Designing a minibinder against a Bacteroides S24/S26 family peptidase

A helical surface rich in tryptophan, tyrosine, phenylalanine and leucine, with arginines along one edge, poses an awkward chemical problem. A binder has to cover the greasy side chains, accommodate the charged ones and still hold its own fold. That was the site here, on an S24/S26 family peptidase from Bacteroides, and the starting binder had 77 residues and four helices.

Target sequence: MKKTFDNVVLLSEVHRLVRRGYAVTIPVRGNSMLPFLADGRDAVVLRAHESSSLRVGTLALVRTGDGRIVLHRIVRRNGRHLWLQGDGNVAQMEEADLADVLAVAVAVVRKERTYPVSGRAWRFYSWCWLHLGHWRRYVLAVYRRLAL

Starting binder: SEEERRKMILMLIGLMPVNEGERRKMFESALREYVKDPKNREVFREIVKEAEELLADIDDDDPELDEIMRSLRRLLQ

Modelled complex:
């Protein structure tokens, strides 16, 4: 059964379900993961995580220190400490502890196609994006003009 | 510089999978023009080799990515 909730209620339900072993698909909201994920185009499939699966490149649903919950990419890890950044946010980075991770993305759903994290498309895109560094601002500028 | 060449190529090939139809063709055409310069072409060859190595151990069914990779190889010919 699929319900539409306020953001806080939805995320509490997502966390509960993934802890019970379910995969939960939620729509993408906001533009912090452009160009990889777009509001109104994409959804993500979330599952429970293991510590070893929280590697650089993983998209994780995390609770930040200010109480916000974000779905962003892990860009650095040192032991239990994680640094995350939205693909579309070249200036802002979040920090989290492993205990703050609620779920991980295992696939993207786009126009009824599913792109799993184990696939070549995911690995290819992630490789390009992570190697662009601050050049991501130019990609985002071009993408926003074309996507309208 | 060689770093700038790498970033430009990564930008063009990275935008191909997130676009379809005419927009993807625009990025392919831009890449084709860019790699006419021998310095850019050599950097492009290295990037394609790196991408092939990155993807070599994954055996999935992704015709769209296969088409993109074939397009990149054609530009090296």
């Amino acid at each position: 059964m699929k319900k539409t909730f306020d953001n806080v209620v939805l995320l509490s339900e997502v966390h509960r379900l993934v802890r019970r072993g379910y995969a939960v698909t939620i729509p993408v909201r906001g533009n912090s993961m452009l160009p990889f994920l777009a509001d109104g185009r994409d959804a993500v499939v979330l599952r429970a995580h293991e510590s070893s699966s929280l590697r650089v490149g993983t998209l994780a649903l995390v609770r930040t220190g200010d109480g916000r919950i974000v779905l962003h990419r892990i860009v650095r890890r040192n032991g239990r400490h994680l640094w995350l950044q939205g693909d579309g946010n070249v200036a802002q980075m979040e920090e989290a502890d492993l205990a703050d991770v609620l779920a991980v993305a295992v696939a993207v759903v786009r126009k009824e196609r599913t792109y799993p994290v184990s696939g070549r498309a995911w690995r290819f895109y992630s490789w390009c994006w992570l190697h662009l560094g601050h050049w991501r601002r130019y990609v985002l500028a071009v993408y926003r003009r074309l996507a309208l | 510089s060689e770093e700038e060449r790498r970033k430009m190529i990564l930008m063009l090939i990275g935008l191909m999978p997130v676009n379809e139809g005419e927009r993807r063709k625009m990025f392919e055409s831009a890449l084709r023009e860019y790699v006419k310069d021998p310095k850019n072409r050599e950097v492009f060859r290295e990037i394609v080799k790196e991408a092939e190595e990155l993807l070599a151990d994954i055996d999935d069914d992704d015709p769209e990515l296969d088409e993109i990779m074939r397009s990149l190889r054609r530009l090296l010919q």

All structures and binding effects described here were computed, not measured in a laboratory. Each trial altered the parent sequence, meaning the best design up to that point. Residues numbered above 100 belong to the target, and the rest belong to the binder unless stated otherwise.

1. The first change was E4->D, in helix 1, where the glutamate lay against the target's W135. It left the binder a stronger one by prediction, and was kept. The aspartate met the same ring and carried the same charge, so the contacts did not explain the gain.

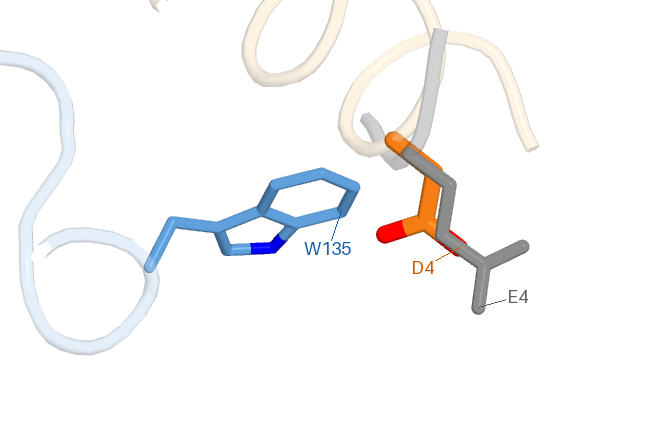
E4->D beside the target's W135, with the old side chain gray, the new one orange and target residues blue. Only one of the repeated predictions is pictured each time, with dashes for its possible hydrogen bonds; the text goes by what most predictions agree on, which may be fewer bonds.

2. G14->Q added a side chain in helix 1, where glycine only grazed Y125 and C128. This made predicted binding no different, and the parent sequence stayed. Glutamine reached C128, W129 and L132 and hydrogen-bonded to the W129 backbone. However, I13, L15 and P17 each lost a contact, which may have offset the gain.

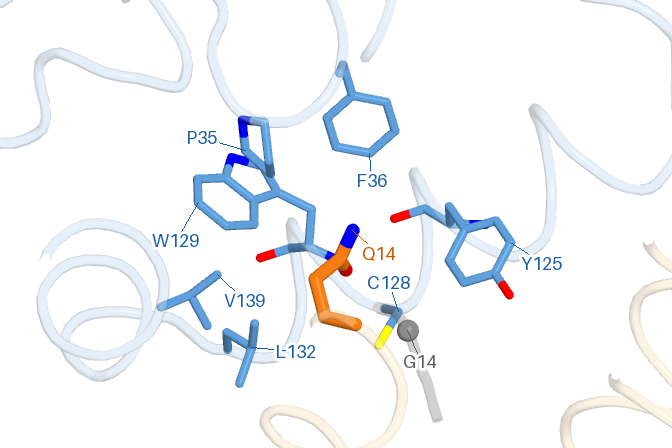
G14->Q with the target's Y125, C128, W129 and L132.

3. This trial combined K7->R in helix 1, N19->F in the following loop and A51->L in helix 3. K7 had touched L132 and W135 and hydrogen-bonded to the H131 backbone, N19 had brushed Y143, and A51 had met F124 and W127. Predicted binding improved, and all three were carried forward. R7 hydrogen-bonded to H134 and the L132 backbone, F19 covered Y143 and L146, and L51 offered a larger side chain to the same rings. Extra hydrophobic burial plausibly helped, though no single change could be credited.

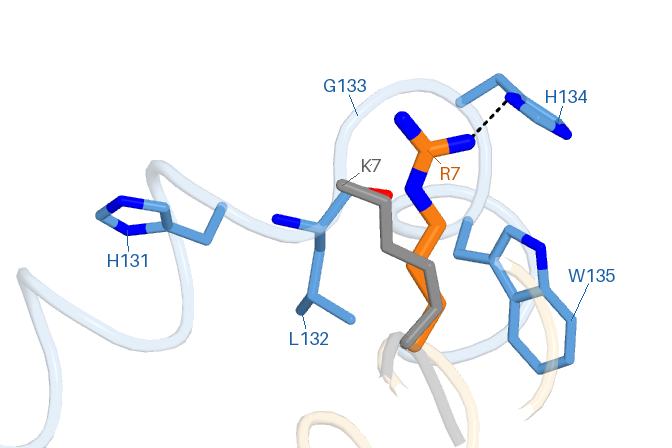
K7->R with the target's H131, L132, H134 and W135.

4. F19->Q came with P63->M and L65->A, both in helix 4. F19 had covered Y143 and L146, P63 had skimmed R113, and L65 had rested on R120 and F124. The set left a weaker binder in the model and was dropped. Q19 hardly reached Y143, M63 found no lasting partner, and A65 retained only R120. Uncovering hydrophobic surface at two places was the likely cost.

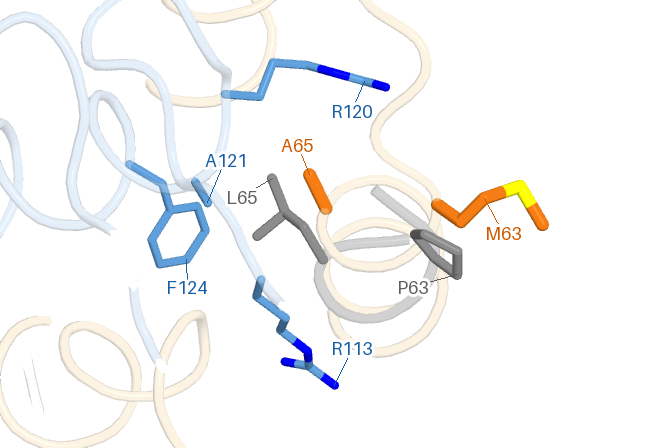
L65->A and P63->M with the target's R113, R120 and F124.

5. L55->D put an acid in helix 3, where leucine leaned on R120. It made computed binding far weaker and was rejected. D55 did form a salt bridge with R120, but R7, L10 and I13 lost contacts over in helix 1. Perhaps the ion pair could not repay the cost of stripping water from a carboxylate, or the leucine had been supporting the fold.

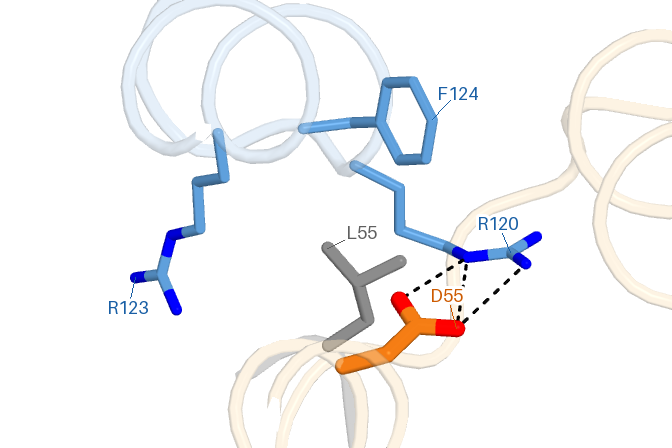
L55->D with the target's R120, R123 and F124.

6. P17->L replaced a proline that touched F124 late in helix 1. Here predicted binding improved, and the change entered the parent sequence. Leucine spanned both F124 and Y125, while F19 picked up A147 and L55 regained F124, although L10 and I13 slipped off C128. A branched hydrocarbon probably covered the paired rings better, and removing proline may also have eased the helix.

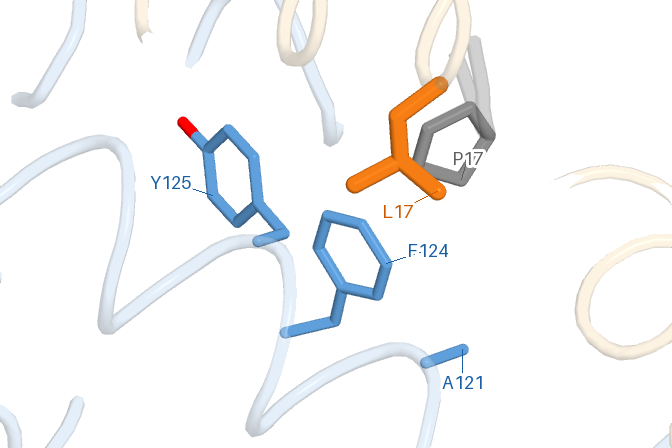
P17->L with the target's A121, F124 and Y125.

7. L65->F enlarged the helix 4 residue that sat against R120 and F124. It left an about equally good binder by prediction and was not adopted. The ring added A121, but L55, I68 and M69 all lost F124. It seemed to take over surface that its neighbours had already covered.

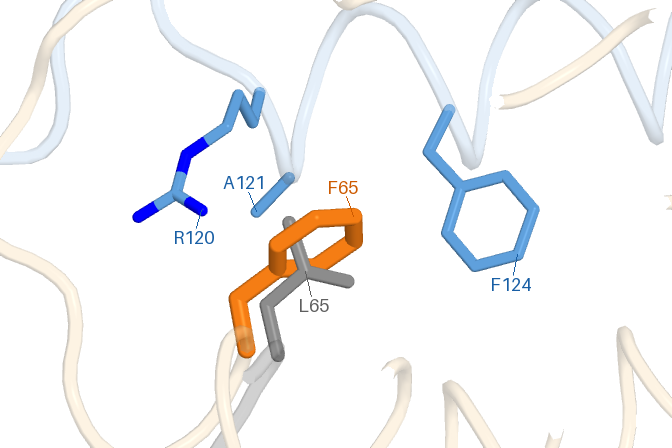
L65->F with the target's R120, A121 and F124.

8. I47->G removed a helix 3 side chain that lay on W127. This made modelled binding weaker, so isoleucine stayed. Glycine scarcely reached the tryptophan. The lost contact may have mattered, but glycine also destabilizes helices, and this one carried several of the binder's contacts with W127.

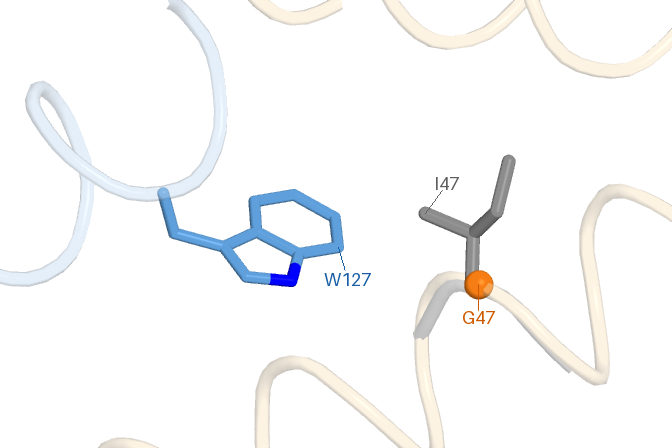
I47->G with the target's W127.

9. I13->K introduced a charge in helix 1, where isoleucine met F124. Predicted binding suffered badly, and the change was discarded. Lysine made no persistent contact with the target, R7 lost its hydrogen bond to H134, and L10 left L132. A charged group was probably a poor fit at this hydrophobic part of the interface.

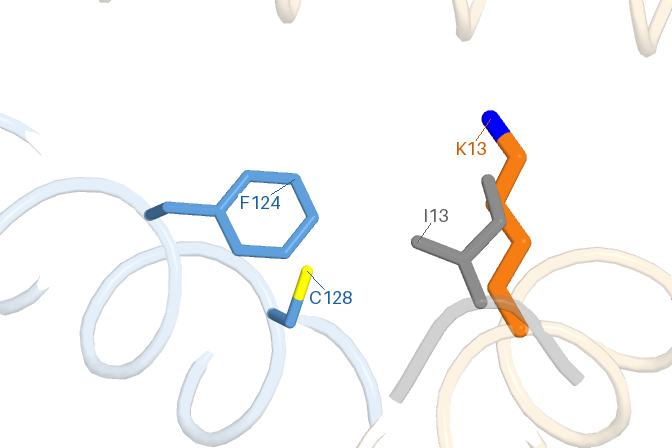
I13->K with the target's F124 and C128.

10. L10->K and L17->W in helix 1 were tried with D61->N in the loop before helix 4. L10 had touched W127, H131 and L132, L17 had spanned F124 and Y125, and D61 had hydrogen-bonded through its backbone to R113. The combination left a much weaker binder in the prediction and was set aside. W17 and N61 preserved those contacts, whereas K10 held only W127. That made the lysine the main suspect, though the bulky tryptophan could have contributed.

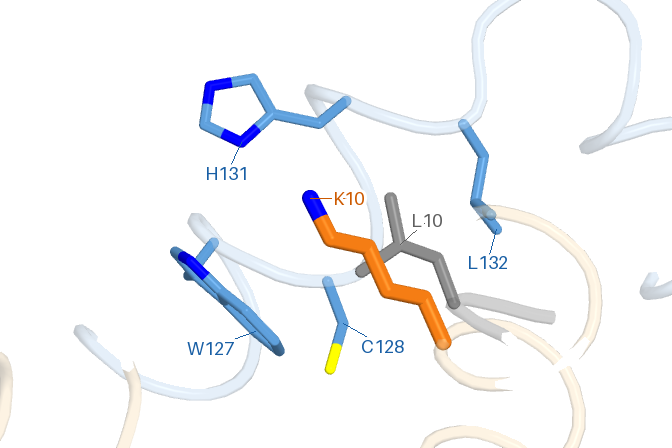
L10->K with the target's W127, C128, H131 and L132.

11. Next came R7->M, L51->F, I58->N and L65->F. R7 had touched L132 and W135 and hydrogen-bonded to H134, L51 had met F124 and W127, the loop residue I58 had lain across G119, R120 and R123, and L65 had met R120 and F124. Together they made predicted binding weaker, and none was kept. M7 gave up the hydrogen bond, and N58 traded R123 for a bond to the S118 backbone. F51 added C128 and F65 added A121, but I47 lost W127 and I68 lost F124. L65->F alone had been neutral, so the cause probably lay in the other changes or in two new rings crowding F124.

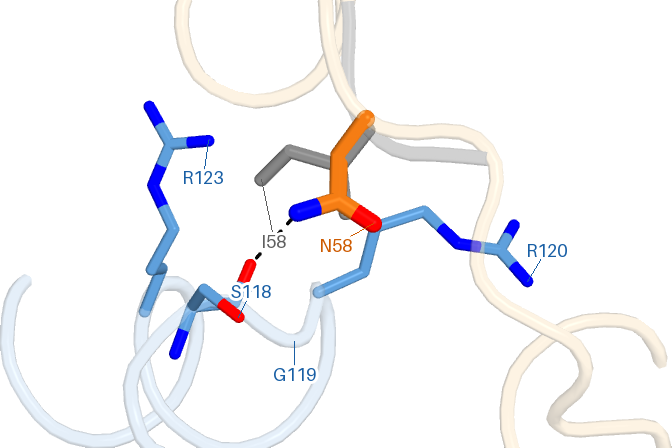
I58->N with the target's S118, G119, R120 and R123.

12. This trial joined I13->A, G14->V, E50->Q and L65->I. I13 had touched F124, G14 had no regular partner, E50 in helix 3 had lain on W127, and L65 had met R120 and F124. Computed binding improved, and this became the parent sequence. A13, Q50 and I65 kept the same partners, while V14 reached Y125, C128 and W129. L10 also recovered C128, and D62 formed a salt bridge with R113, though I47 drifted from W127. Filling the space at 14 with a nonpolar group was a plausible reason, but it was not tested alone.

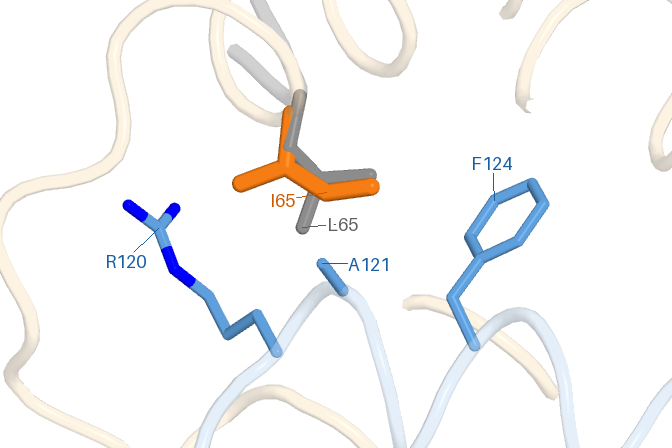
L65->I with the target's R120, A121 and F124.

13. R6->E reversed a charge in helix 1, where arginine only brushed W127 and H131. It left the binder about as good as before in the model, and was not retained. Glutamate stayed clear of the target, and the distant salt bridge between D62 and R113 disappeared. Position 6 appeared too peripheral for its charge to matter.

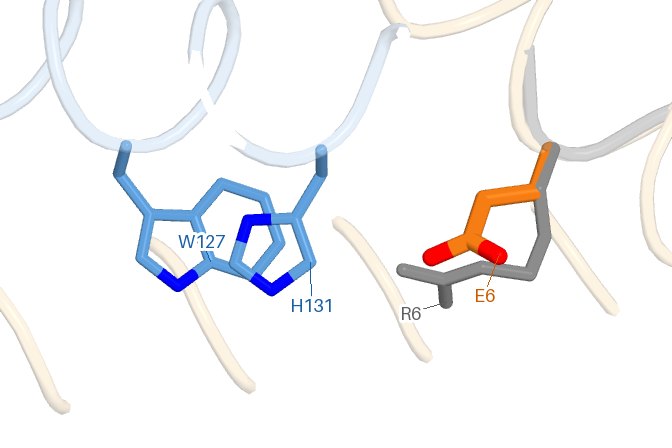
R6->E with the target's W127 and H131.

14. I47->E revisited a residue that by now only grazed W127. It made predicted binding no different, and the parent sequence stood. Glutamate was just as loosely engaged. This suggested that the earlier glycine had hurt by weakening the helix, although the two trials began from different sequences.

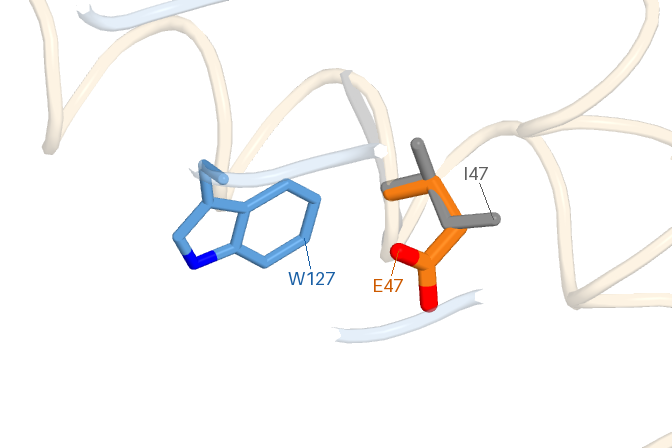
I47->E with the target's W127.

15. D60->Y replaced a loop aspartate that held R120 through a salt bridge and backbone hydrogen bonds. Modelled binding was essentially unaffected, and the change was passed over. Tyrosine lay instead along P116, S118 and G119, while the I58 backbone hydrogen-bonded to R120 and L55 regained F124. These new contacts may have compensated for the lost polar network.

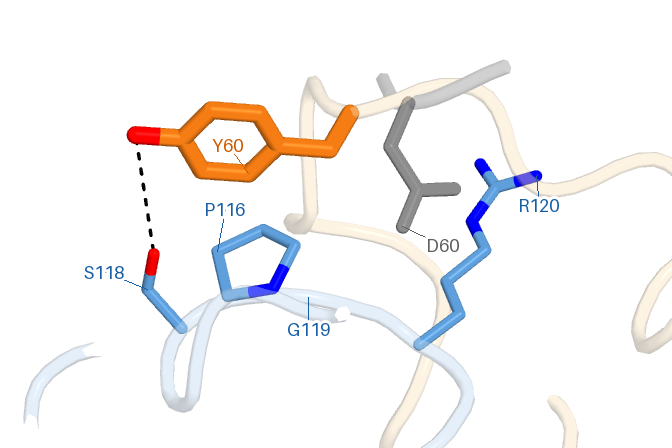
D60->Y with the target's P116, S118, G119 and R120.

16. R7->A trimmed the arginine that touched L132 and W135 and hydrogen-bonded to H134 and the L132 backbone. It left a binder of about equal predicted strength, and R7 stayed. Alanine kept only W135. The hydrogen bonds apparently added little, perhaps because water could satisfy the same groups.

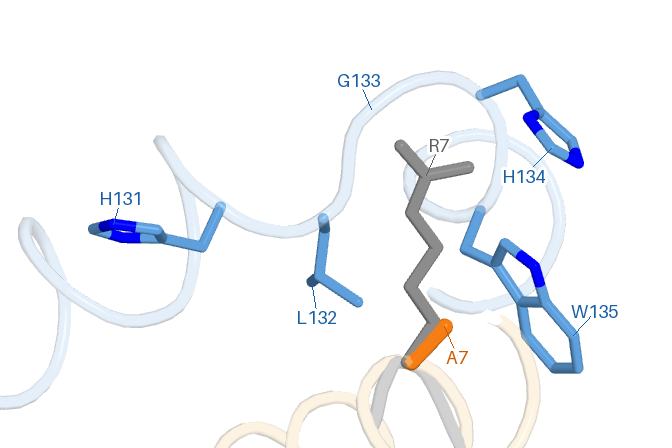
R7->A with the target's L132, H134 and W135.

17. R7->Y placed a ring at the same site, where arginine engaged L132, H134 and W135. This made computed binding no different and was not carried forward. Tyrosine stretched from L132 through W135 without the hydrogen bonds, and E20 gained a salt bridge with K111. With small, aromatic and basic residues faring alike, position 7 looked permissive.

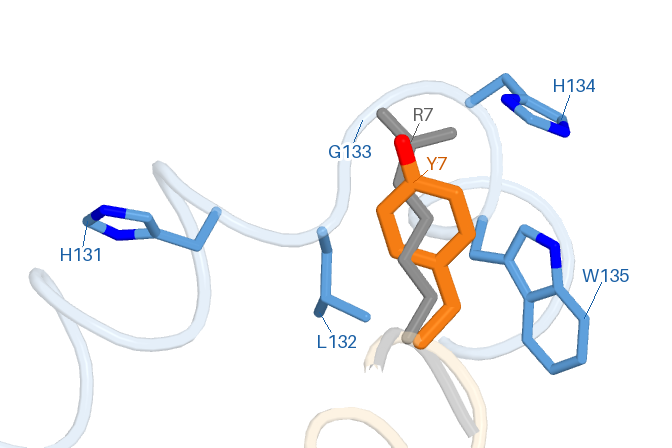
R7->Y with the target's L132, G133, H134 and W135.

18. R7->K, V14->L, Q50->E and I58->A were made together. R7 had engaged L132, H134 and W135, V14 had met Y125, C128 and W129, Q50 had lain on W127, and I58 had covered G119, R120 and R123. Predicted binding was largely unaffected, so the parent sequence remained. K7 hydrogen-bonded to the H131 backbone, L14 and E50 kept the same partners, and A58 lost R123, which the L54 backbone picked up. These positions seemed tolerant, though opposing effects could have cancelled.

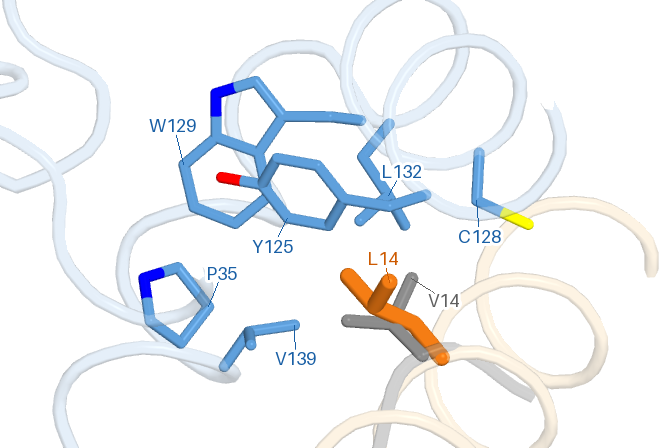
V14->L with the target's Y125, C128, W129 and L132.

19. P63->K changed a proline at the start of helix 4 that skimmed R113. It left an equally good binder by prediction and was not adopted. Like methionine earlier, lysine found no lasting partner on the target, suggesting that this side chain sat outside the interface.

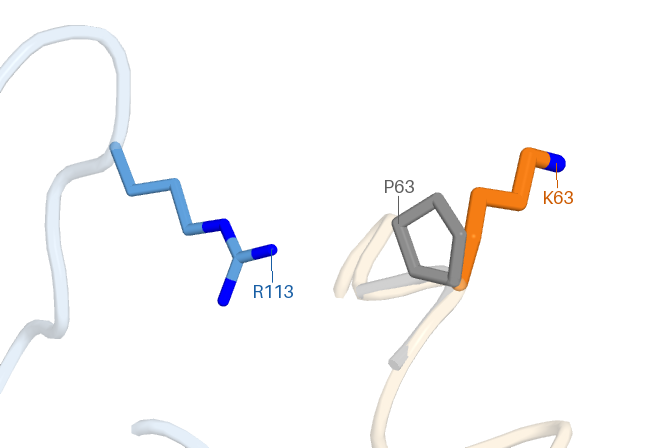
P63->K with the target's R113.

The best design overall came from trial 12. It carried E4->D, K7->R, I13->A, G14->V, P17->L, N19->F, E50->Q, A51->L and L65->I. It was predicted to bind far better than the starting binder, and its interface was modelled with confidence.

Final binder: SEEDRRRMILMLAVLMLVFEGERRKMFESALREYVKDPKNREVFREIVKQLEELLADIDDDDPEIDEIMRSLRRLLQ

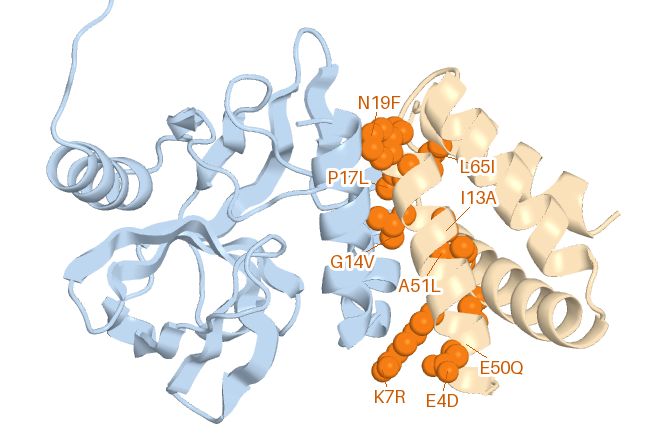
The whole final complex, with the target pale blue, the binder pale orange and the side chains that differ from the start as orange spheres.

The predictions favored broad nonpolar coverage of this target's aromatic helices. Helix 1 supplied much of it through L10, M11, A13, V14, L15 and L17, which together reached from F124 to V142. Leucine at 17 had the clearest individual support, while the best design paired a small residue at 13 with a branched one at 14. A phenylalanine at 19 covered Y143 and L146, alongside F27. Aliphatic residues at 51, 55 and 65 covered R120, F124 and W127, and enlarging 51 or 65 to phenylalanine brought no predicted benefit.

At the edges, the predictions preferred aspartate to glutamate at 4. Acids at 60, 62 and 66 paired with R120 and R113, although the one at 60 was replaceable, and positions 6, 7 and 63 allowed considerable freedom. The predictions argued against lysine at 13 and probably at 10, against glycine at 47, and against exchanging L55 for aspartate, even though that exchange created a salt bridge.